Shaping an antibody Fv against a Chlorobiaceae carrier domain

The binder covers a largely acidic patch on a carrier domain-containing protein from Chlorobiaceae. The patch takes in parts of two helices and the adjoining loops, where a proline and a leucine provide a nonpolar center. None of these antibodies has been made or assayed, and all structures and binding effects are computed predictions.

Target: MASLSKDEIREQLLRYLDETFPLFDPEAPDDTPMTEHGVDSLGTTNIVVHLEQRYLIRIDDSEITRANLGSVGALANFLDAKLNA

Starting Fv: VH: EVQLQESGPSLVKPSQTLSLTCSVTGDSITSGHWSWIRKFPGNKLEYMGYINSIGSTFYHPSLKSRISITRDTSKNQYYLQLNSVTTEDTATYYCASLRHMVWGAGTTVTVSS VL: DIVLTQSPATLSVTPGDSVSLSCRASQSVDSILHWYQQKSHESPRLLIKYASKLESGIPSRFSGSGSGTDFTLSINSVETEDFGMYFCQQLFELPFTFGGGTKLEIK

In silico complex, binder last:
Amino acid sequence: MASLSKDEIREQLLRYLDETFPLFDPEAPDDTPMTEHGVDSLGTTNIVVHLEQRYLIRIDDSEITRANLGSVGALANFLDAKLNA
Amino acid sequence: EVQLQESGPSLVKPSQTLSLTCSVTGDSITSGHWSWIRKFPGNKLEYMGYINSIGSTFYHPSLKSRISITRDTSKNQYYLQLNSVTTEDTATYYCASLRHMVWGAGTTVTVSS
Amino acid sequence: DIVLTQSPATLSVTPGDSVSLSCRASQSVDSILHWYQQKSHESPRLLIKYASKLESGIPSRFSGSGSGTDFTLSINSVETEDFGMYFCQQLFELPFTFGGGTKLEIK
Repeated sequence: MASLSKDEIREQLLRYLDETFPLFDPEAPDDTPMTEHGVDSLGTTNIVVHLEQRYLIRIDDSEITRANLGSVGALANFLDAKLNA
Repeated sequence: EVQLQESGPSLVKPSQTLSLTCSVTGDSITSGHWSWIRKFPGNKLEYMGYINSIGSTFYHPSLKSRISITRDTSKNQYYLQLNSVTTEDTATYYCASLRHMVWGAGTTVTVSS
Repeated sequence: DIVLTQSPATLSVTPGDSVSLSCRASQSVDSILHWYQQKSHESPRLLIKYASKLESGIPSRFSGSGSGTDFTLSINSVETEDFGMYFCQQLFELPFTFGGGTKLEIK
């Protein structure tokens, strides 16, 4: 498996979010809160399950935070750190 | 500046299939969720379903046996087919973008013999 | 299905009055609720998104509030152009649903 850059991670996240969340705006700033894309707590759970399955990682309950998962930028940073740690 | 425009027949006979086209400009239907919504006489709105960026669909459970939403990405169009119509399907039909919250002008379809 | 109940069904007012329109959900929709205006012979126009965010180009006399199950659209100093139908829509859970509408009419 080729190493993923942060830009590649971001592009993969955008495709997933656009496919999955009807109100998601891929043109919004990366710091836009996920709640402003119509993502609720069930949506956050979907994101966690998706990331665990797609990238073969484990996300602890303690890591389910706004700082890690609250925006496209947060998600990209979090996933980059997880995959390259 | 996304714009949506509905087209199709204004009169359909009972038991036939209602077929409508939504032409989209200003954005690609390979991104976002693209919807059909109808408004009945008496101002009742019903969300019929969508087709998403990869062609996956959602259909309202009450319509699931009769509805099909498809697309042609080369024409940037998506389509509604509603089978076995009755007079209860008389409505103004709108296509709409969920992401932009923009609706087409609507097209009124009457189901009558 | 999440039922949205709008009240009153009809609201008769004089231009210059301030009004509030109610939308109540049968279960929580968080803040994922939009308000639309529809005038005769026009398509619906988005006024408020996510319960309280005023859409670009909409006059500031419109505002929205609420979360969970109880939502309000407020119009400060109604103008003659504001008469028409108002709908709420929840986008929290499929199938997305609309309220039955409130007709704002001249007294």

Binder residues carry H: for the heavy chain or L: for the light chain, and target residues have no prefix. Numbering runs sequentially along each chain, without an antibody numbering scheme.

At the start, the heavy-chain loops lie over D18, E19 and the stretch from P22 to P26, while the light chain covers E36, G38 and D40. The two chains meet over P22 and L23. Each round mutates the best design so far and is compared with it.

1. The first mutation is L:F92H in CDR-L3, where the phenylalanine rests against D40. The variant is superior by the score and becomes the best design so far. Histidine keeps the contact and adds a hydrogen bond to D40. A ring that can donate a hydrogen bond is probably a better neighbor for a carboxylate than a purely nonpolar one.

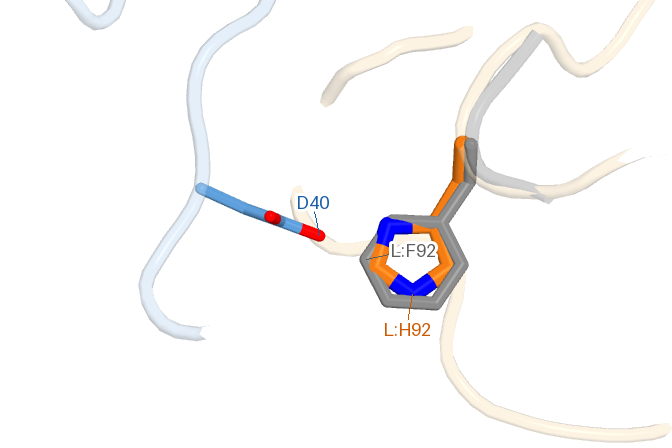
L:F92H beside D40, with the old side chain in gray, the new one in orange and the target in blue. These views use one predicted model apiece and draw its polar contacts as dashes; some don't hold up in repeat predictions, and the text doesn't count them.

2. L:D30Y replaces a CDR-L1 aspartate that sits close to the like charge of D40. Predicted affinity is much lower, and the mutation is dropped. The variant cannot be placed on the target with confidence, so no contacts explain the loss. Removing an apparent repulsion evidently does not guarantee a gain, at least with a replacement this bulky.

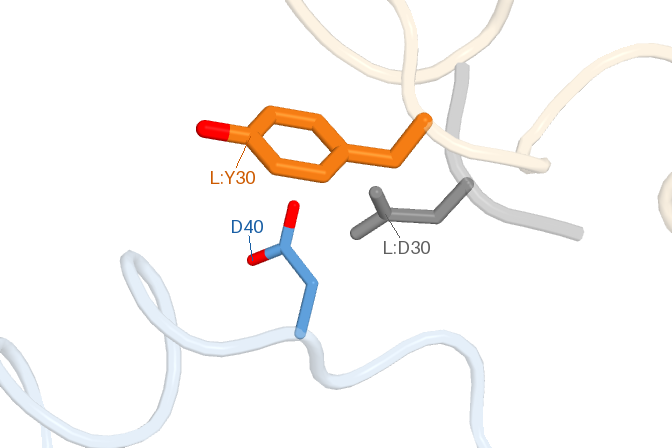
L:D30Y and the target's D40.

3. This round combines H:L98I/L:Y50L. The CDR-H3 leucine touches P22, while the CDR-L2 tyrosine lies against L23, E36 and G38 and hydrogen-bonds to the backbone of the latter two. The pair is predicted to boost binding, and both mutations are carried forward. H:I98 now reaches L23 as well as P22, whereas L:L50 touches only E36. Elsewhere, L:H34 meets L23, and H:H33 settles against E19 and hydrogen-bonds to its backbone. A closer fit around the center may outweigh the tyrosine's lost bonds, though the credit cannot be divided between the mutations.

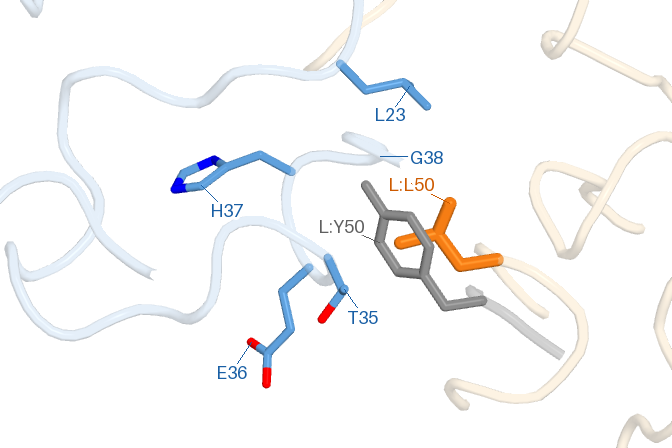
L:Y50L with L23, T35, E36, H37 and G38.

4. In H:S31K/L:H92Y, both original residues make hydrogen bonds, the CDR-H1 serine to D18 and the histidine to D40. The combination is predicted to be very harmful and is not kept. The lysine forms a salt bridge with E27 instead, the tyrosine touches D40 without bonding to it, and H:R99 loses its contact with D25. The new salt bridge apparently cannot make up for what is surrendered.

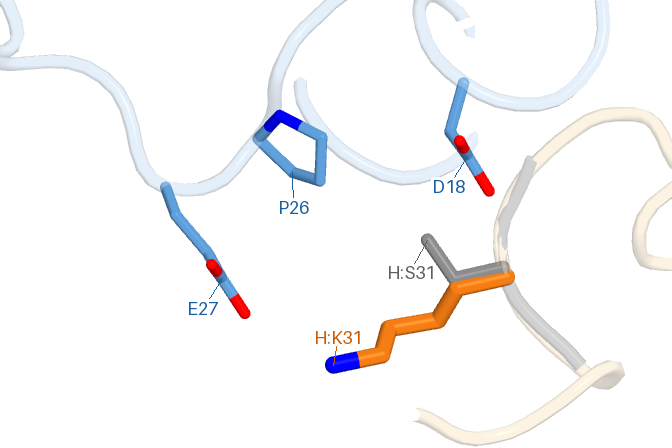
H:S31K with D18, P26 and E27.

5. H:S56I changes a CDR-H2 serine that has no persistent contact with the target. The result is far inferior by the score, so serine stays. Isoleucine makes no persistent contact either, leaving the loss unexplained by the interface. One possibility is that a branched, nonpolar side chain disturbs the loop that presents H:N52 and H:I54 to E19.

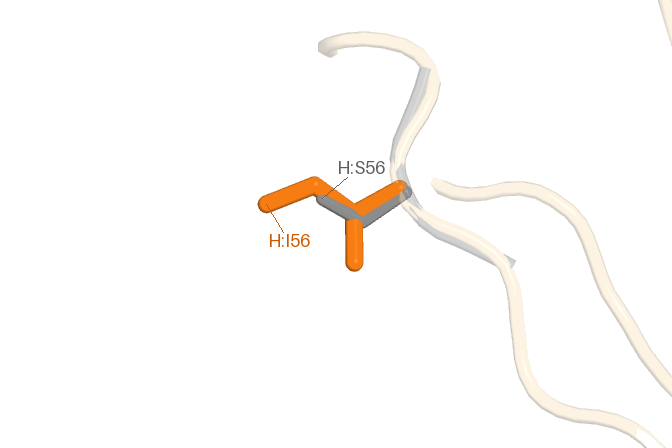
H:S56I, with no target residue near enough to be drawn.

6. H:S31E/H:G32A alters neighbors that both hydrogen-bond to D18, the glycine through its backbone. Together they are predicted to diminish binding sharply, and neither is retained. No reliable pose emerges. Glutamate would bring negative charge toward D18, and alanine could restrict a backbone shape that glycine allows, but both explanations are conjecture.

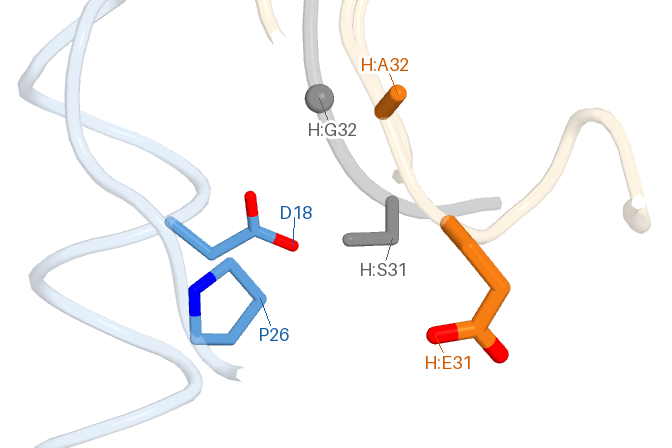
H:S31E/H:G32A near D18 and P26, with the variant laid onto the earlier design's pose.

7. L:F96Y adds a hydroxyl to the CDR-L3 ring that rests on P22. Predicted affinity falls steeply, and phenylalanine remains. The binder shifts on the target, and the tyrosine now touches and hydrogen-bonds to Q53. H:I98 loses L23, and L:L50 loses E36. The hydroxyl may be hard to accommodate beside the proline, so the new bond comes at the expense of the original fit.

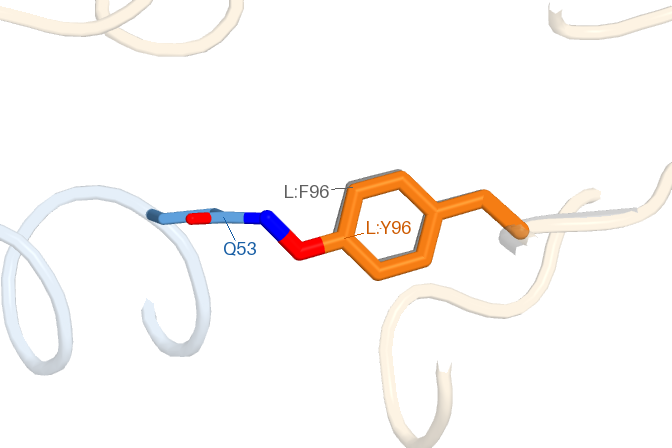
L:F96Y and Q53, with the old binder laid onto the new pose.

8. H:I98V/L:F96V shrinks the isoleucine that touches P22 and L23, along with the phenylalanine that touches P22. This variant is greatly inferior by the score and is set aside. Its position on the target is too uncertain for contacts to be read. Trimming both side chains plausibly leaves the nonpolar center poorly covered.

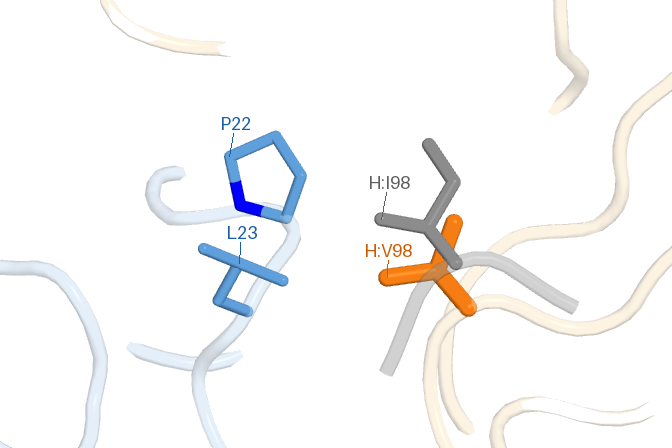
H:I98V near P22 and L23, with the variant laid onto the earlier design's pose.

9. L:L91Y enlarges a CDR-L3 leucine that, in the best design so far, only grazes L23. The mutation is predicted to be harmless but brings no clear gain, so leucine is kept. Tyrosine makes fuller contact with L23, while L:H34 loses its own. One contact seems simply to replace another.

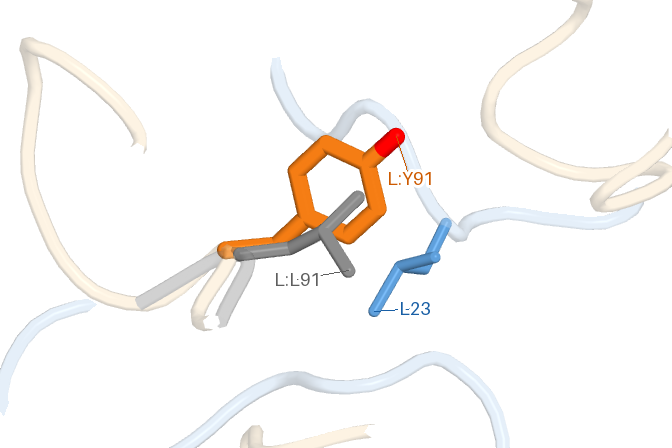
L:L91Y beside L23.

10. L:I32V/L:L50A shortens the CDR-L1 isoleucine lying against G38 and the leucine lying against E36. Predicted affinity is far lower, and the pair is discarded. Valine just brushes L23, alanine has no lasting contact, and L:H34 comes away from L23. The smaller side chains probably fail to reach the surface around E36 and G38.

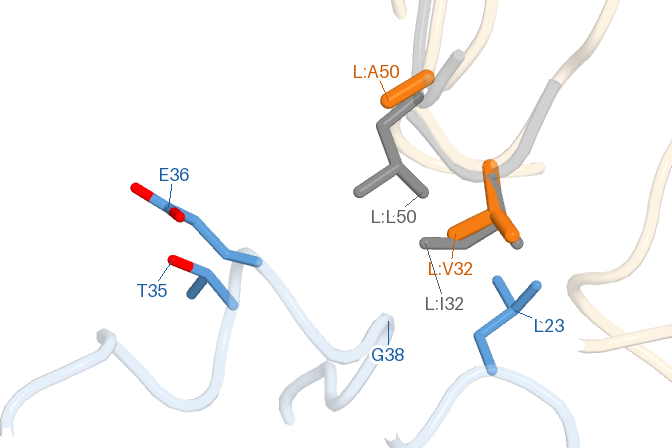
L:I32V/L:L50A with L23, T35, E36 and G38.

11. H:S31R/L:F96L replaces the serine bonded to D18 and the phenylalanine on P22. The pair is predicted to diminish binding and is not adopted. The arginine only skims D18 and E27, and the leucine makes no stable contact. H:R99 trades a salt bridge with D18 for one with D25, and L:H34 loses L23. Either mutation could be responsible, since each gives up a direct interaction and supplies little in return.

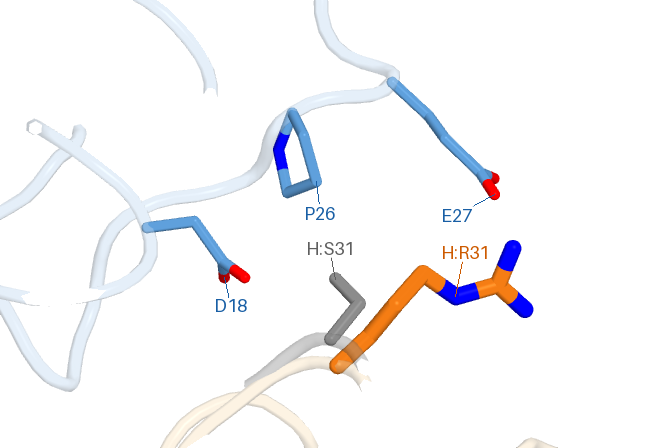
H:S31R with D18, P26 and E27.

12. L:I32F/L:L50F puts aromatic rings in place of the aliphatic side chains touching G38 and E36. The variant is inferior by the score, so the best design so far stands. L:F32 reaches G38 and D40, and L:F50 reaches L23 and E36, but L:H34 again loses L23. Broader contact need not mean a better fit. Taken with round 10, this suggests that the two positions together suit side chains of intermediate size.

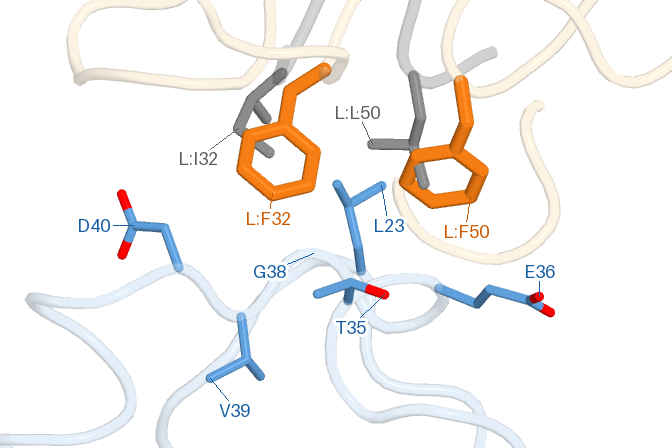
L:I32F/L:L50F with L23, E36, G38, D40 and their neighbors.

13. H:M101G removes a CDR-H3 side chain that has no persistent contact with the target. The mutation is predicted to be helpful and joins the best design so far. Glycine makes no persistent contact either, so the contacts do not account for the gain. The effect may be indirect, with a freer backbone or reduced bulk helping the loop position H:I98 and H:R99.

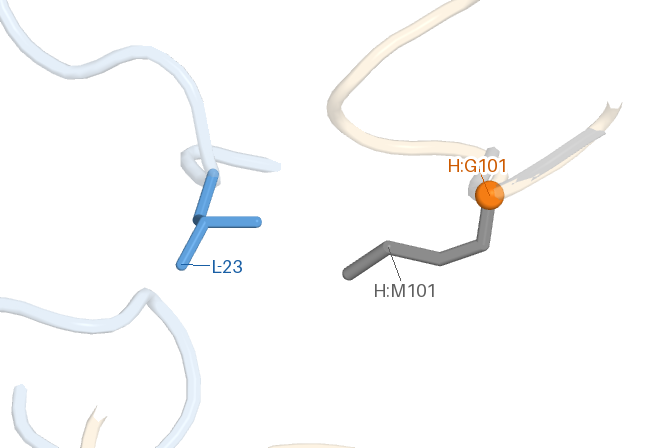
H:M101G and the target's L23.

14. H:H33M replaces the CDR-H1 histidine that touches E19 and P22 and hydrogen-bonds to the E19 backbone. It is predicted to diminish binding greatly, and histidine is retained. Methionine lies along T20, F21 and P22 without that bond. H:R99 gains contact with F24, but both it and H:I98 lose L23. The histidine's directional bond probably helps hold the heavy chain in register, which a flexible nonpolar side chain cannot do.

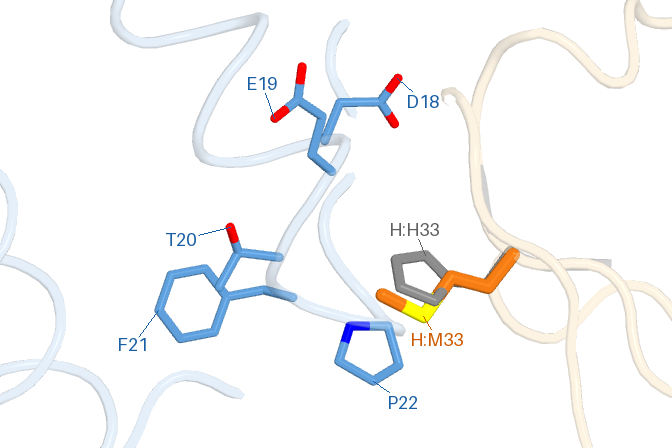
H:H33M with the stretch from D18 to P22.

15. H:S31D/H:I98V changes the serine bonded to D18 and the isoleucine spanning P22 and L23. Predicted affinity is much lower, and neither mutation is carried forward. The aspartate sits near the like charge of D18, and valine reaches only P22. H:S53 picks up a hydrogen bond to D18, while H:R99 gains F24 and loses L23. Charge repulsion and poorer coverage of L23 may both contribute.

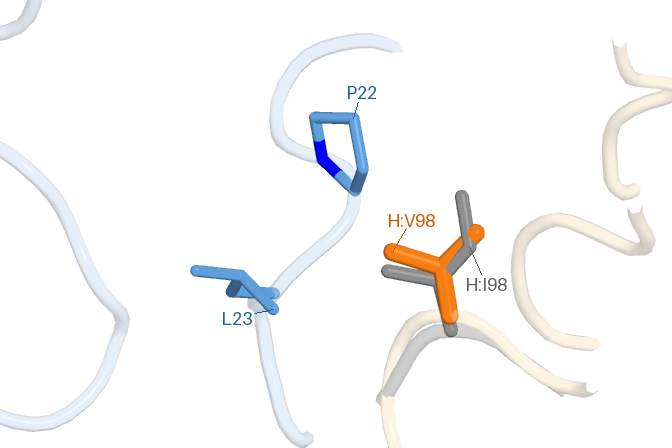
H:I98V with P22 and L23.

The best design overall is the one from round 13, carrying H:L98I/H:M101G/L:Y50L/L:F92H. It is far superior to the start by the score, and its interface is modelled with confidence.

Final Fv: VH: EVQLQESGPSLVKPSQTLSLTCSVTGDSITSGHWSWIRKFPGNKLEYMGYINSIGSTFYHPSLKSRISITRDTSKNQYYLQLNSVTTEDTATYYCASIRHGVWGAGTTVTVSS VL: DIVLTQSPATLSVTPGDSVSLSCRASQSVDSILHWYQQKSHESPRLLIKLASKLESGIPSRFSGSGSGTDFTLSINSVETEDFGMYFCQQLHELPFTFGGGTKLEIK

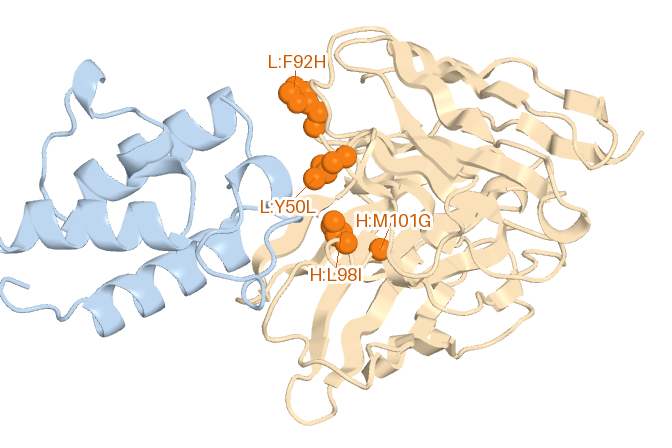
The final complex, with the target in pale blue, the binder in pale orange and the side chains that differ from the start as orange spheres.

On this target, the predictions favor close nonpolar coverage of P22 and L23. Isoleucine at H:98 spans both, phenylalanine at L:96 covers P22, and L:H34 and L:L91 meet L23, with tyrosine tolerated at L:91. Medium-sized aliphatic side chains at L:32 and L:50 suit G38 and E36. Away from direct contact, glycine is favored over methionine at H:101, and serine over isoleucine at H:56.

Around the acidic rim, the predictions favor well-placed hydrogen bonds: H:S31 and the H:G32 backbone to D18, H:H33 and H:N52 to the E19 backbone, and L:H92 to D40. H:R99, never mutated here, adds a salt bridge to D18 and touches L23, D25 and P26.

The predictions argue against tyrosine at L:30 or L:96, methionine at H:33, and shrinking or enlarging L:32 and L:50 together. They also disfavor every variant with a charged residue at H:31 or valine at H:98, although those mutations always came with another. On this acidic surface, keeping the fitted hydrogen bonds and the nonpolar center appears to matter more than adding positive charge.